Mutating a nanobody against lipoprotein LpqH

Target, lipoprotein LpqH from Mycobacteriaceae: MPPGTAQVTINDHALPETHAVKCVPMGSLTAVTTGDSAVGTNAFVSNESALTAKSVNISNLGGFTGSFADGLQGAAGVTLQGYTYTIRGRAEGFDTDNASLRAVGTFTIKVAC

Starting nanobody: QVQLVESGGGLVQAGGSLRLSCTASGRTDGILLYAWFRQAPGKEREFLATVLVKSGITYYMDSVKGRFTISRDKGKNTVYLQMDSLKPEDTAVYYCTALVWTRNLRLYWGQGTQVTVSS

The two are predicted to dock like this:
């Protein structure tokens, strides 16, 4: 993928490619965002030893808002090919338009830093 | 839009402990994490530790793991760095930071607080 691009899939629904991508390294932790805080994702990945996902937050994408948090809820894995992260898993949350409806959202976040 | 004020720095003997505090003000609803950095004289800024706001997950660099503990007070937008078993090489200016996401992802810095560890 070209640097600065991302493709996000929520519940098997692929969203349009986006260039609203930010990546900020902080030691072995990298913060990765797609979109913005209202409609988008943020994720934190660590490469201290093995490449691992620490959290993923999804805001109003594909009708879903939810999160994965390592050791707390959901599950996720991450791979890196070149400069492209693939963060895949499932988040716990709700239907964004009906927050009383709890849901699980599957996600695939491909992001080229 | 986010302002960070550190406190709690000072002079301490080797082997001692010190607790740094940092209070965030302004538009704090976009903060994804708080982190501590330090800069010793003549050296580059060094990332030390972070806490993720939503999950509470913490992450530490090996140089401080086991000796430093980051924590926060959810009700006060306050983050702490507990520093134990201090060594002269921990002498530095310590910076509180916040990573804020709205449309841009930006790291905000406090003005720093001096920590001096005497032998």
């Amino acid at each position: 993928m070209p640097p600065g691009t991302a493709q996000v899939t929520i519940n098997d629904h692929a969203l349009p490619e986006t260039h609203a991508v930010k990546c900020v390294p902080m030691g072995s932790l990298t913060a990765v965002t797609t979109g913005d805080s209202a409609v988008g994702t943020n994720a934190f990945v660590s490469n201290e030893s093995a490449l691992t996902a620490k959290s993923v937050n999804i805001s109003n994408l594909g009708g879903f808002t939810g999160s994965f948090a390592d050791g707390l809820q959901g599950a996720a894995g991450v791979t890196l090919q070149g400069y492209t992260y693939t963060i895949r898993g499932r988040a716990e949350g709700f239907d964004t338009d009906n927050a009383s409806l709890r849901a699980v959202g599957t996600f695939t976040i491909k992001v080229a830093c | 839009q986010v302002q960070l004020v550190e406190s709690g720095g000072g002079l301490v003997q080797a082997g001692g402990s010190l607790r740094l505090s940092c209070t965030a003000s302004g538009r704090t609803d976009g903060i994804l994490l708080y982190a501590w950095f330090r800069q010793a004289p003549g050296k580059e800024r060094e990332f030390l530790a972070t806490v993720l706001v939503k999950s509470g997950i913490t992450y530490y660099m090996d140089s401080v793991k086991g000796r430093f503990t980051i924590s926060r007070d959810k009700g006060k937008n306050t983050v702490y760095l507990q520093m134990d078993s201090l060594k002269p090489e921990d002498t530095a200016v310590y910076y509180c930071t916040a990573l804020v996401w709205t449309r841009n992802l930006r790291l905000y810095w406090g003005q720093g607080t001096q920590v001096t560890v005497s032998s």

The target site was a surface of strands bearing hydrophobic Val24, Met26, Leu29 and Phe44, bordered by polar loops around Ser37, Glu48 and Asp70. The nanobody met it with all three CDR loops and some framework residues; numbering is sequential along each chain. All structures and binding changes were computed, not measured in the lab.

1. Leu33Phe with Ile57Thr was predicted to destabilize the complex greatly. Phe33 kept target Met26 but exchanged Phe44 for Val24 and Ala31, while Thr57 lost target Ala69 and Asp70. The nanobody docked differently, perhaps to accommodate the bulkier ring in CDR1.

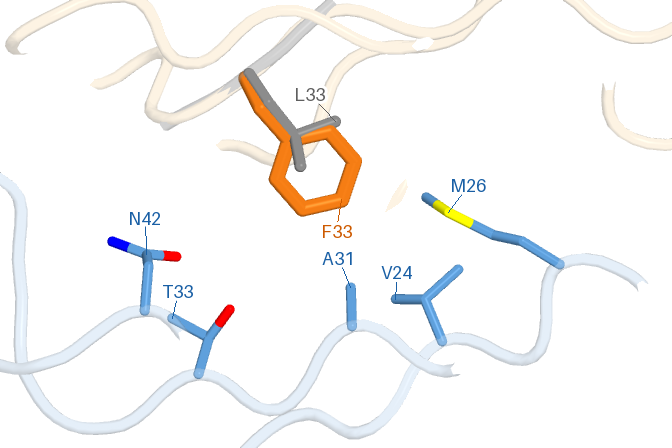
Leu33Phe near target Val24, Met26 and Ala31, with the old binder laid onto the new pose (old side chain gray, new orange, target blue). Dashes in these pictures mark polar contacts in a single prediction; only those that persist from model to model count as bonds in the text.

2. Leu33Ile with Trp101Gln gave a large predicted loss, and the mutant could not be placed reliably. In CDR3, Trp101 had covered target Thr33, Asp36, Ser37 and Gly40 through Asn42. Glutamine probably could not replace that broad surface, though isoleucine may also have contributed.

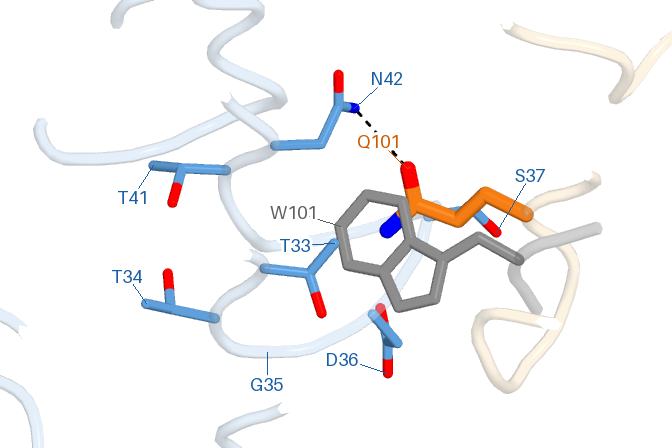
Trp101Gln with target Thr33, Asp36, Ser37 and Asn42.

3. With Leu32Asn and Lys54Val, the modelled interface deteriorated sharply, leaving the pose uncertain. Leu32 had rested against target Asn42 and Phe44, whereas Lys54 only grazed target Asn57. Putting a polar amide beside Phe44 seemed the likelier cause.

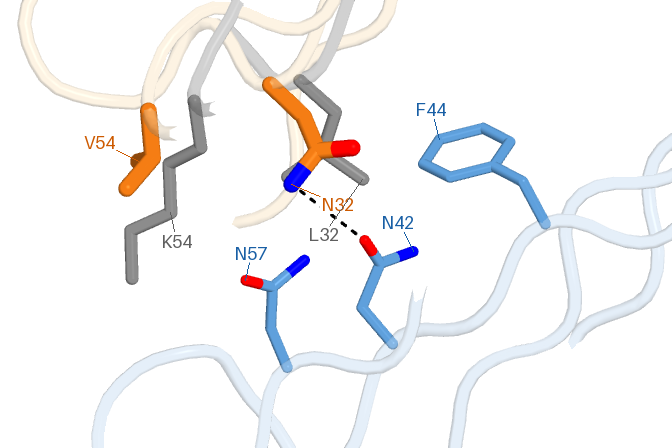
Leu32Asn and Lys54Val with target Asn42, Phe44 and Asn57.

4. The Leu33Val, Trp101Phe mutant was predicted to bind more weakly. Val33 retained target Met26 and Phe44. Phe101 occupied much of the tryptophan's site and reached target Gly35, but left Gly40 and Thr41. Either mutation could have been responsible.

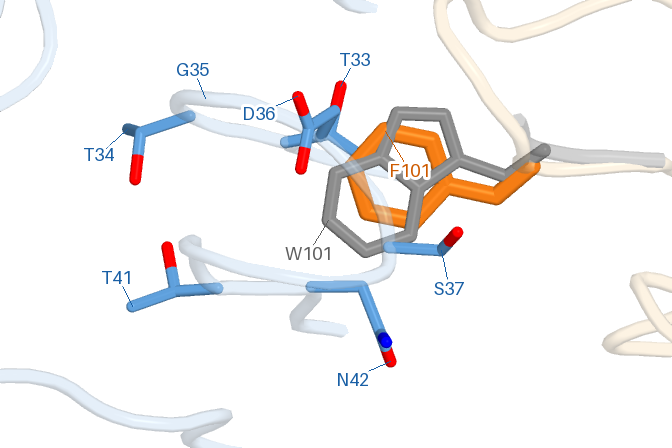
Trp101Phe with target Thr33, Gly35, Thr41 and Asn42.

5. Thr50Val with Trp101Ser was expected to reduce affinity greatly, and no dependable pose emerged. Thr50 in CDR2 had only brushed target Leu29, so removing the large ring at 101 was the more plausible explanation.

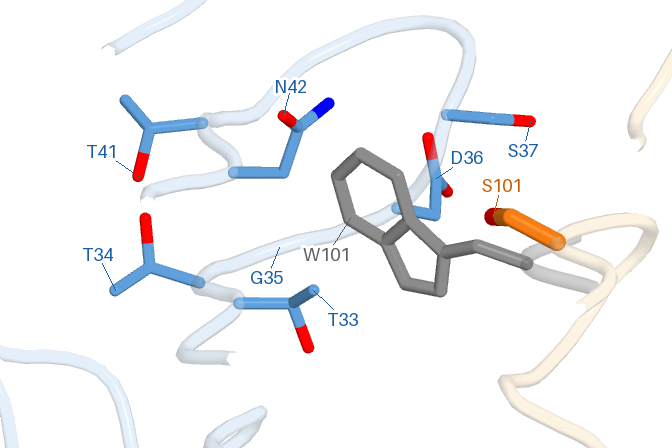
Trp101Ser, laid onto the earlier design's pose, with target Thr33, Asp36, Ser37 and Asn42.

6. Lys54Ser with Trp101Phe produced a predicted loss. Ser54, like lysine, scarcely met target Asn57, and Phe101 again missed target Gly40 and Thr41. Binder Tyr59 also lost its hydrogen bond to target Ser28. The recurrence cast suspicion on Phe101 without isolating it.

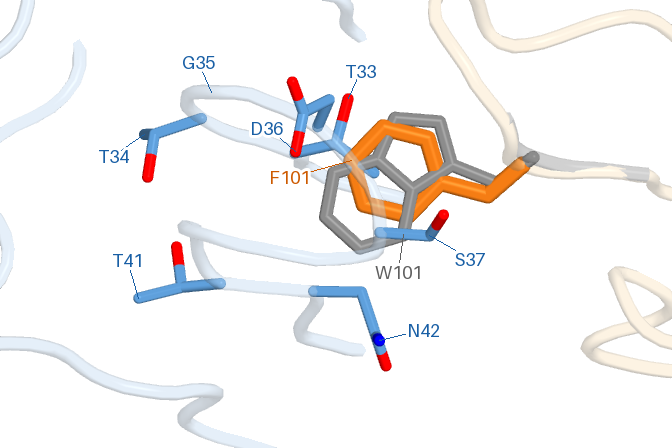
Trp101Phe with target Gly35, Asp36, Ser37 and Thr41.

7. Leu32Phe with Ile57Val was predicted to weaken binding substantially. Phe32 kept target Asn42 and Phe44, but the shorter Val57 only skimmed Ala69 and Leu72. The binder also lost its Tyr59 hydrogen bond to Ser28 and Lys65 salt bridge to Glu48, suggesting that the disturbance spread beyond the mutated sites.

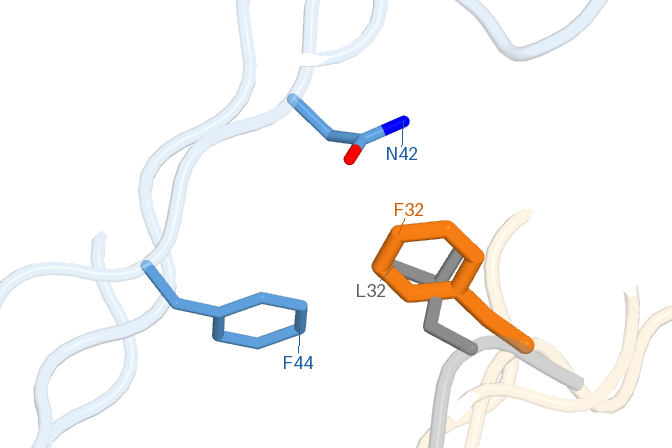
Leu32Phe with target Asn42 and Phe44.

8. Ser55Arg with Tyr59Ser made the modelled interface deteriorate markedly. Arg55 made only glancing contact around target Ala69. Ser59 preserved the hydrogen bond to target Ser28 and contact with Leu29, but no longer packed against Ser28 or Glu48. Tyrosine's ring therefore seemed to offer something a hydroxyl alone could not.

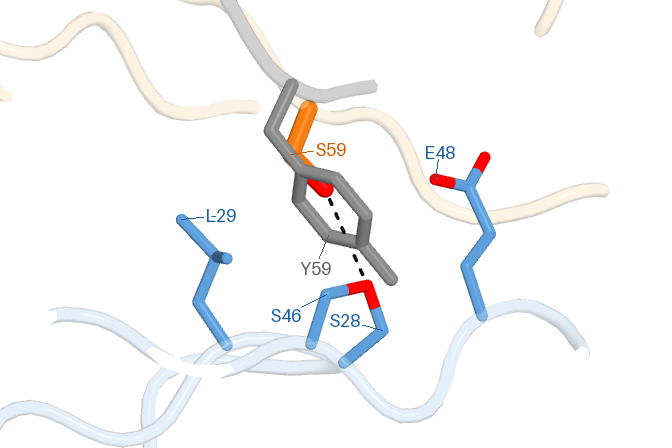
Tyr59Ser with target Ser28, Leu29 and Glu48.

9. Leu33Ala with Arg106Thr was predicted to stabilize the complex, and this mutant became the running best. Ala33 kept target Phe44 but released Met26; neither residue at 106 contacted the target consistently. Binder Trp101 gained a hydrogen bond to target Thr33, and Leu105 reached Ala31. A smaller residue at 33 may have let CDR3 settle, though an indirect effect of Thr106 remained possible.

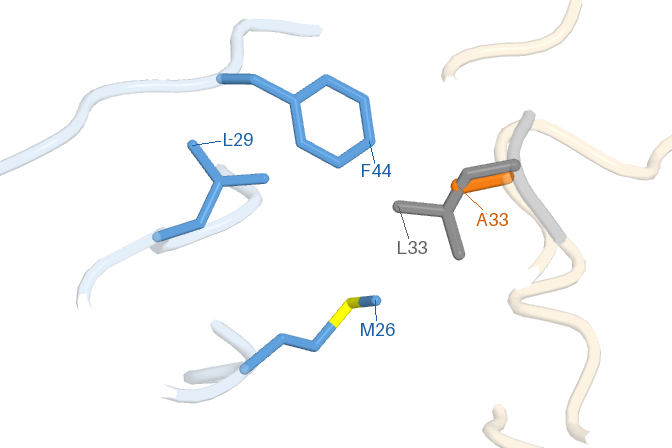
Leu33Ala with target Met26, Leu29 and Phe44.

10. Ile57Leu with Asn104Asp brought a predicted gain, and both were carried forward. Leu57 retained target Ala69 and Asp70 and added the hydrophobic Leu72. Where Asn104 had hardly reached target Lys22, the negatively charged Asp104 formed a salt bridge. Binder Ala35, Phe37 and Thr50 also gathered around target Met26. Either mutation could have helped.

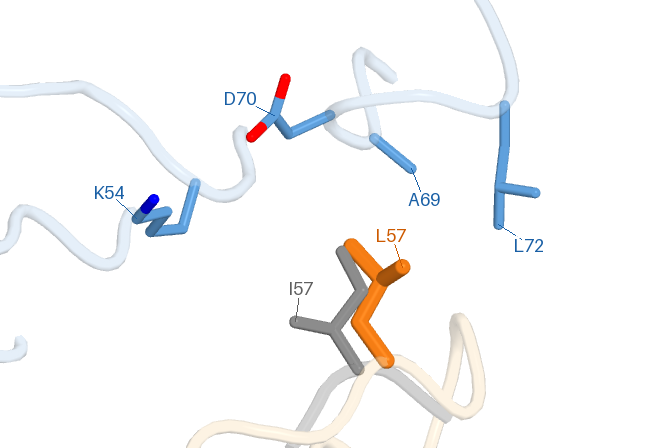
Ile57Leu with target Ala69, Asp70 and Leu72.

11. Trp101Tyr with Thr102Leu was predicted to bind far more weakly than the running best. Tyr101 hydrogen-bonded to the target backbone from Thr34 to Asp36, but lost Gly40, Thr41 and the hydrogen bond to Thr33. Leu102 lacked the backbone hydrogen bond that threonine had made with target Ser37, and packing around Met26 thinned. The new polar contacts apparently did not compensate.

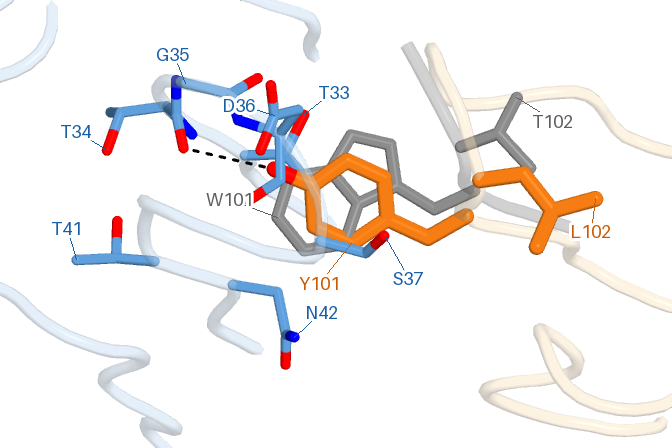
Trp101Tyr and Thr102Leu with target Thr33 through Ser37.

12. Lys54Leu with Leu57Arg was expected to reduce affinity. Leu54 reached target Ala69, and Arg57 hydrogen-bonded to the backbone of Asp70 but gave up Ala69 and Leu72. Contacts with target Met26 also receded. That nonpolar patch at Ala69 and Leu72 may have suited leucine better than a charged side chain.

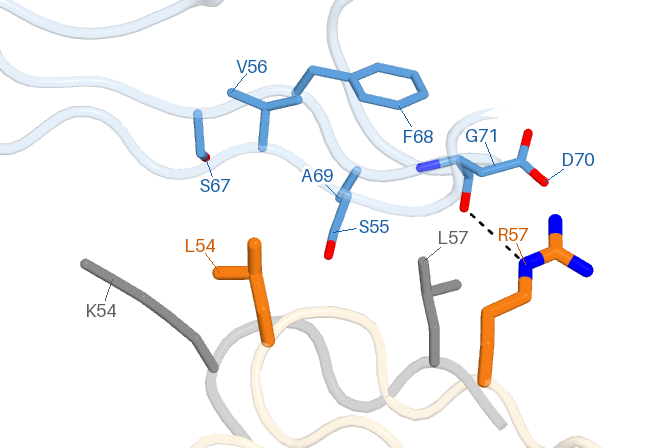
Leu57Arg and Lys54Leu with target Ser67, Ala69 and Asp70.

13. With Leu32Ile and Ser55Thr, the modelled interface deteriorated. Thr55 gained contact with target Ala69, but Ile32 held only Phe44, losing Asn42. Binder Ala35 and Thr50 also left target Met26. Isoleucine branches closer to the backbone, which may have fitted less well.

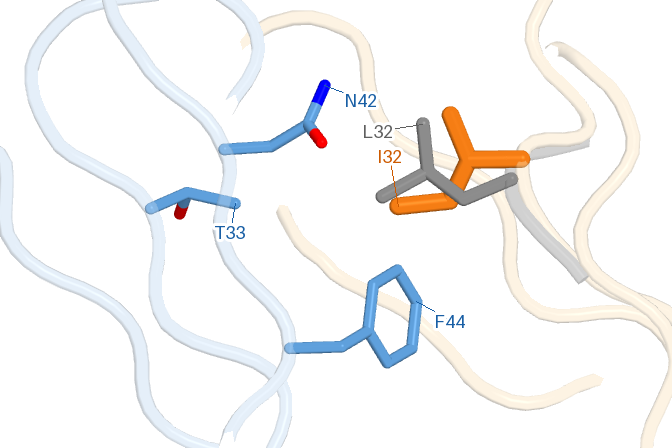
Leu32Ile with target Thr33, Asn42 and Phe44.

14. Leu52Trp with Trp101His caused a large predicted loss, with no trustworthy binding pose. Leu52 in CDR2 had lain against target Phe44, where tryptophan may have been too bulky, while histidine offered a smaller, more polar ring at 101. The two effects could not be separated.

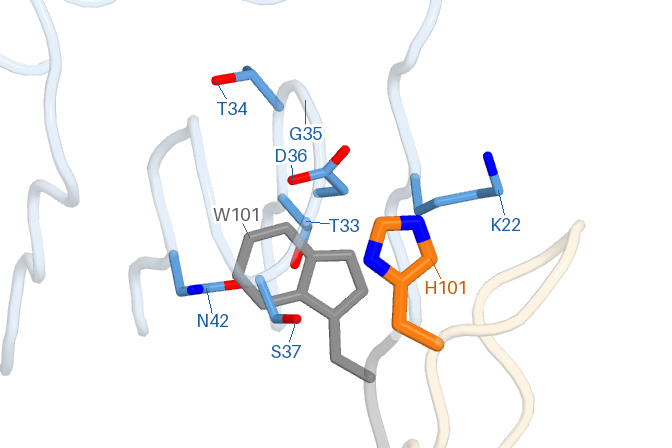
Trp101His with target Thr33, Asp36, Ser37 and Asn42.

15. Leu32Met with Asp104Glu was predicted to destabilize the complex. Met32 kept target Asn42 and Phe44, and Glu104 kept the Lys22 salt bridge, so these contacts did not explain the result. Elsewhere, binder Ala35 and Thr50 lost target Met26 while Leu99 gained it.

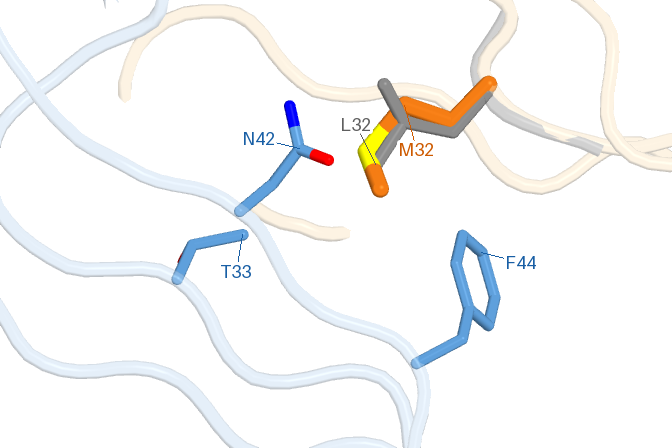
Leu32Met with target Thr33, Asn42 and Phe44.

16. With Ala35Pro and Ser55Tyr, the modelled interface improved, giving a new running best. Pro35 kept the contact with target Met26 and may have stiffened the end of CDR1. Ser55 had only grazed target Ala69 and Leu72; Tyr55 lay against both, along with Ser67 and Gln73. It also hydrogen-bonded to target Ser67, as binder Lys54 now did.

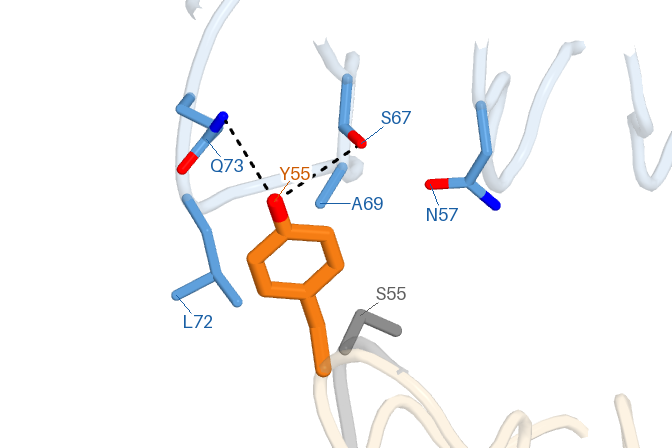
Ser55Tyr with target Ser67, Ala69, Leu72 and Gln73.

17. Tyr55Ser with Trp101Phe left predicted binding essentially unchanged, and the running best was kept. The hydrogen bonds to target Ser67 disappeared, and Phe101 again traded Gly40 and Thr41 for Gly35. Neither Tyr55 nor Trp101 thus appeared essential in this background, hinting that Pro35 mattered more than its modest contact suggested.

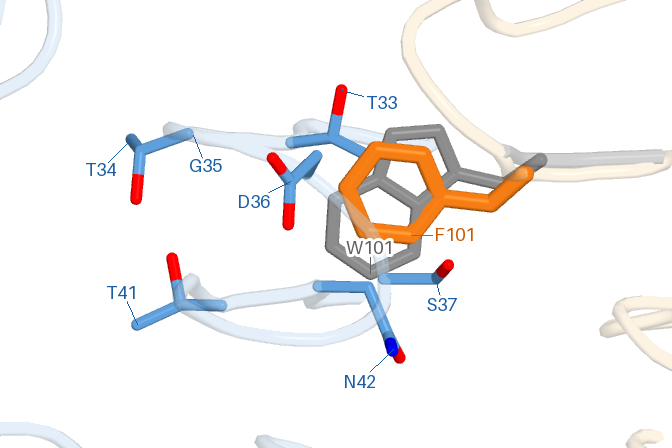
Trp101Phe with target Thr33, Gly35, Ser37 and Thr41.

The best design overall was mutant 16, carrying Leu33Ala, Ala35Pro, Ser55Tyr, Ile57Leu, Asn104Asp and Arg106Thr. It had a confidently modelled interface and was predicted to bind far more tightly than the starting nanobody.

Final sequence: QVQLVESGGGLVQAGGSLRLSCTASGRTDGILAYPWFRQAPGKEREFLATVLVKYGLTYYMDSVKGRFTISRDKGKNTVYLQMDSLKPEDTAVYYCTALVWTRDLTLYWGQGTQVTVSS

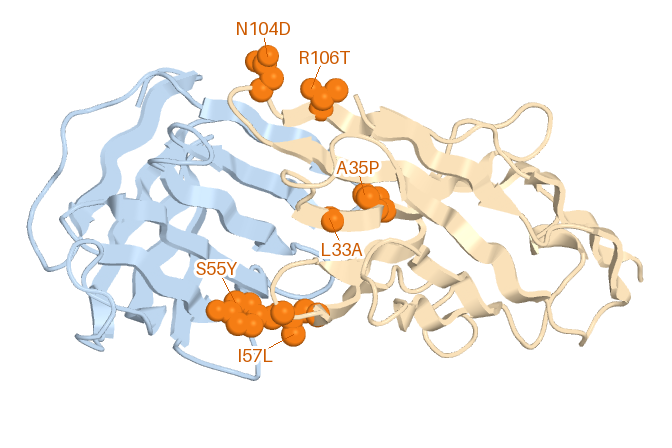
The final complex, with the target pale blue, the binder pale orange and side chains that differ from the start as orange spheres.

Because mutations came in pairs, preferences at single positions remained inferences. The predictions favored a closely fitted hydrophobic center: binder Leu32, a small Ala33, Leu52 and Leu99 against target Phe44, with Pro35, Phe37 and Phe47 around Met26. In CDR3, they favored a large aromatic at 101 beside target Thr33 and Asn42, with tryptophan the safest and phenylalanine tolerated in the Pro35 background. Thr102 supplied a backbone hydrogen bond to target Ser37, and Leu105 covered Val24 and Ala31.

Around the rim, the favored design placed Leu57 and the apparently dispensable Tyr55 over target Ala69 and Leu72, and Tyr59 beside Ser28 and Leu29. Binder Asp104, Arg103 and Lys65 complemented the charges of target Lys22, Asp36 and Glu48, respectively. The predictions argued against smaller polar residues at 101, bulky ones at 33 or 52, short or charged ones at 57, and replacing Leu32 or Tyr59.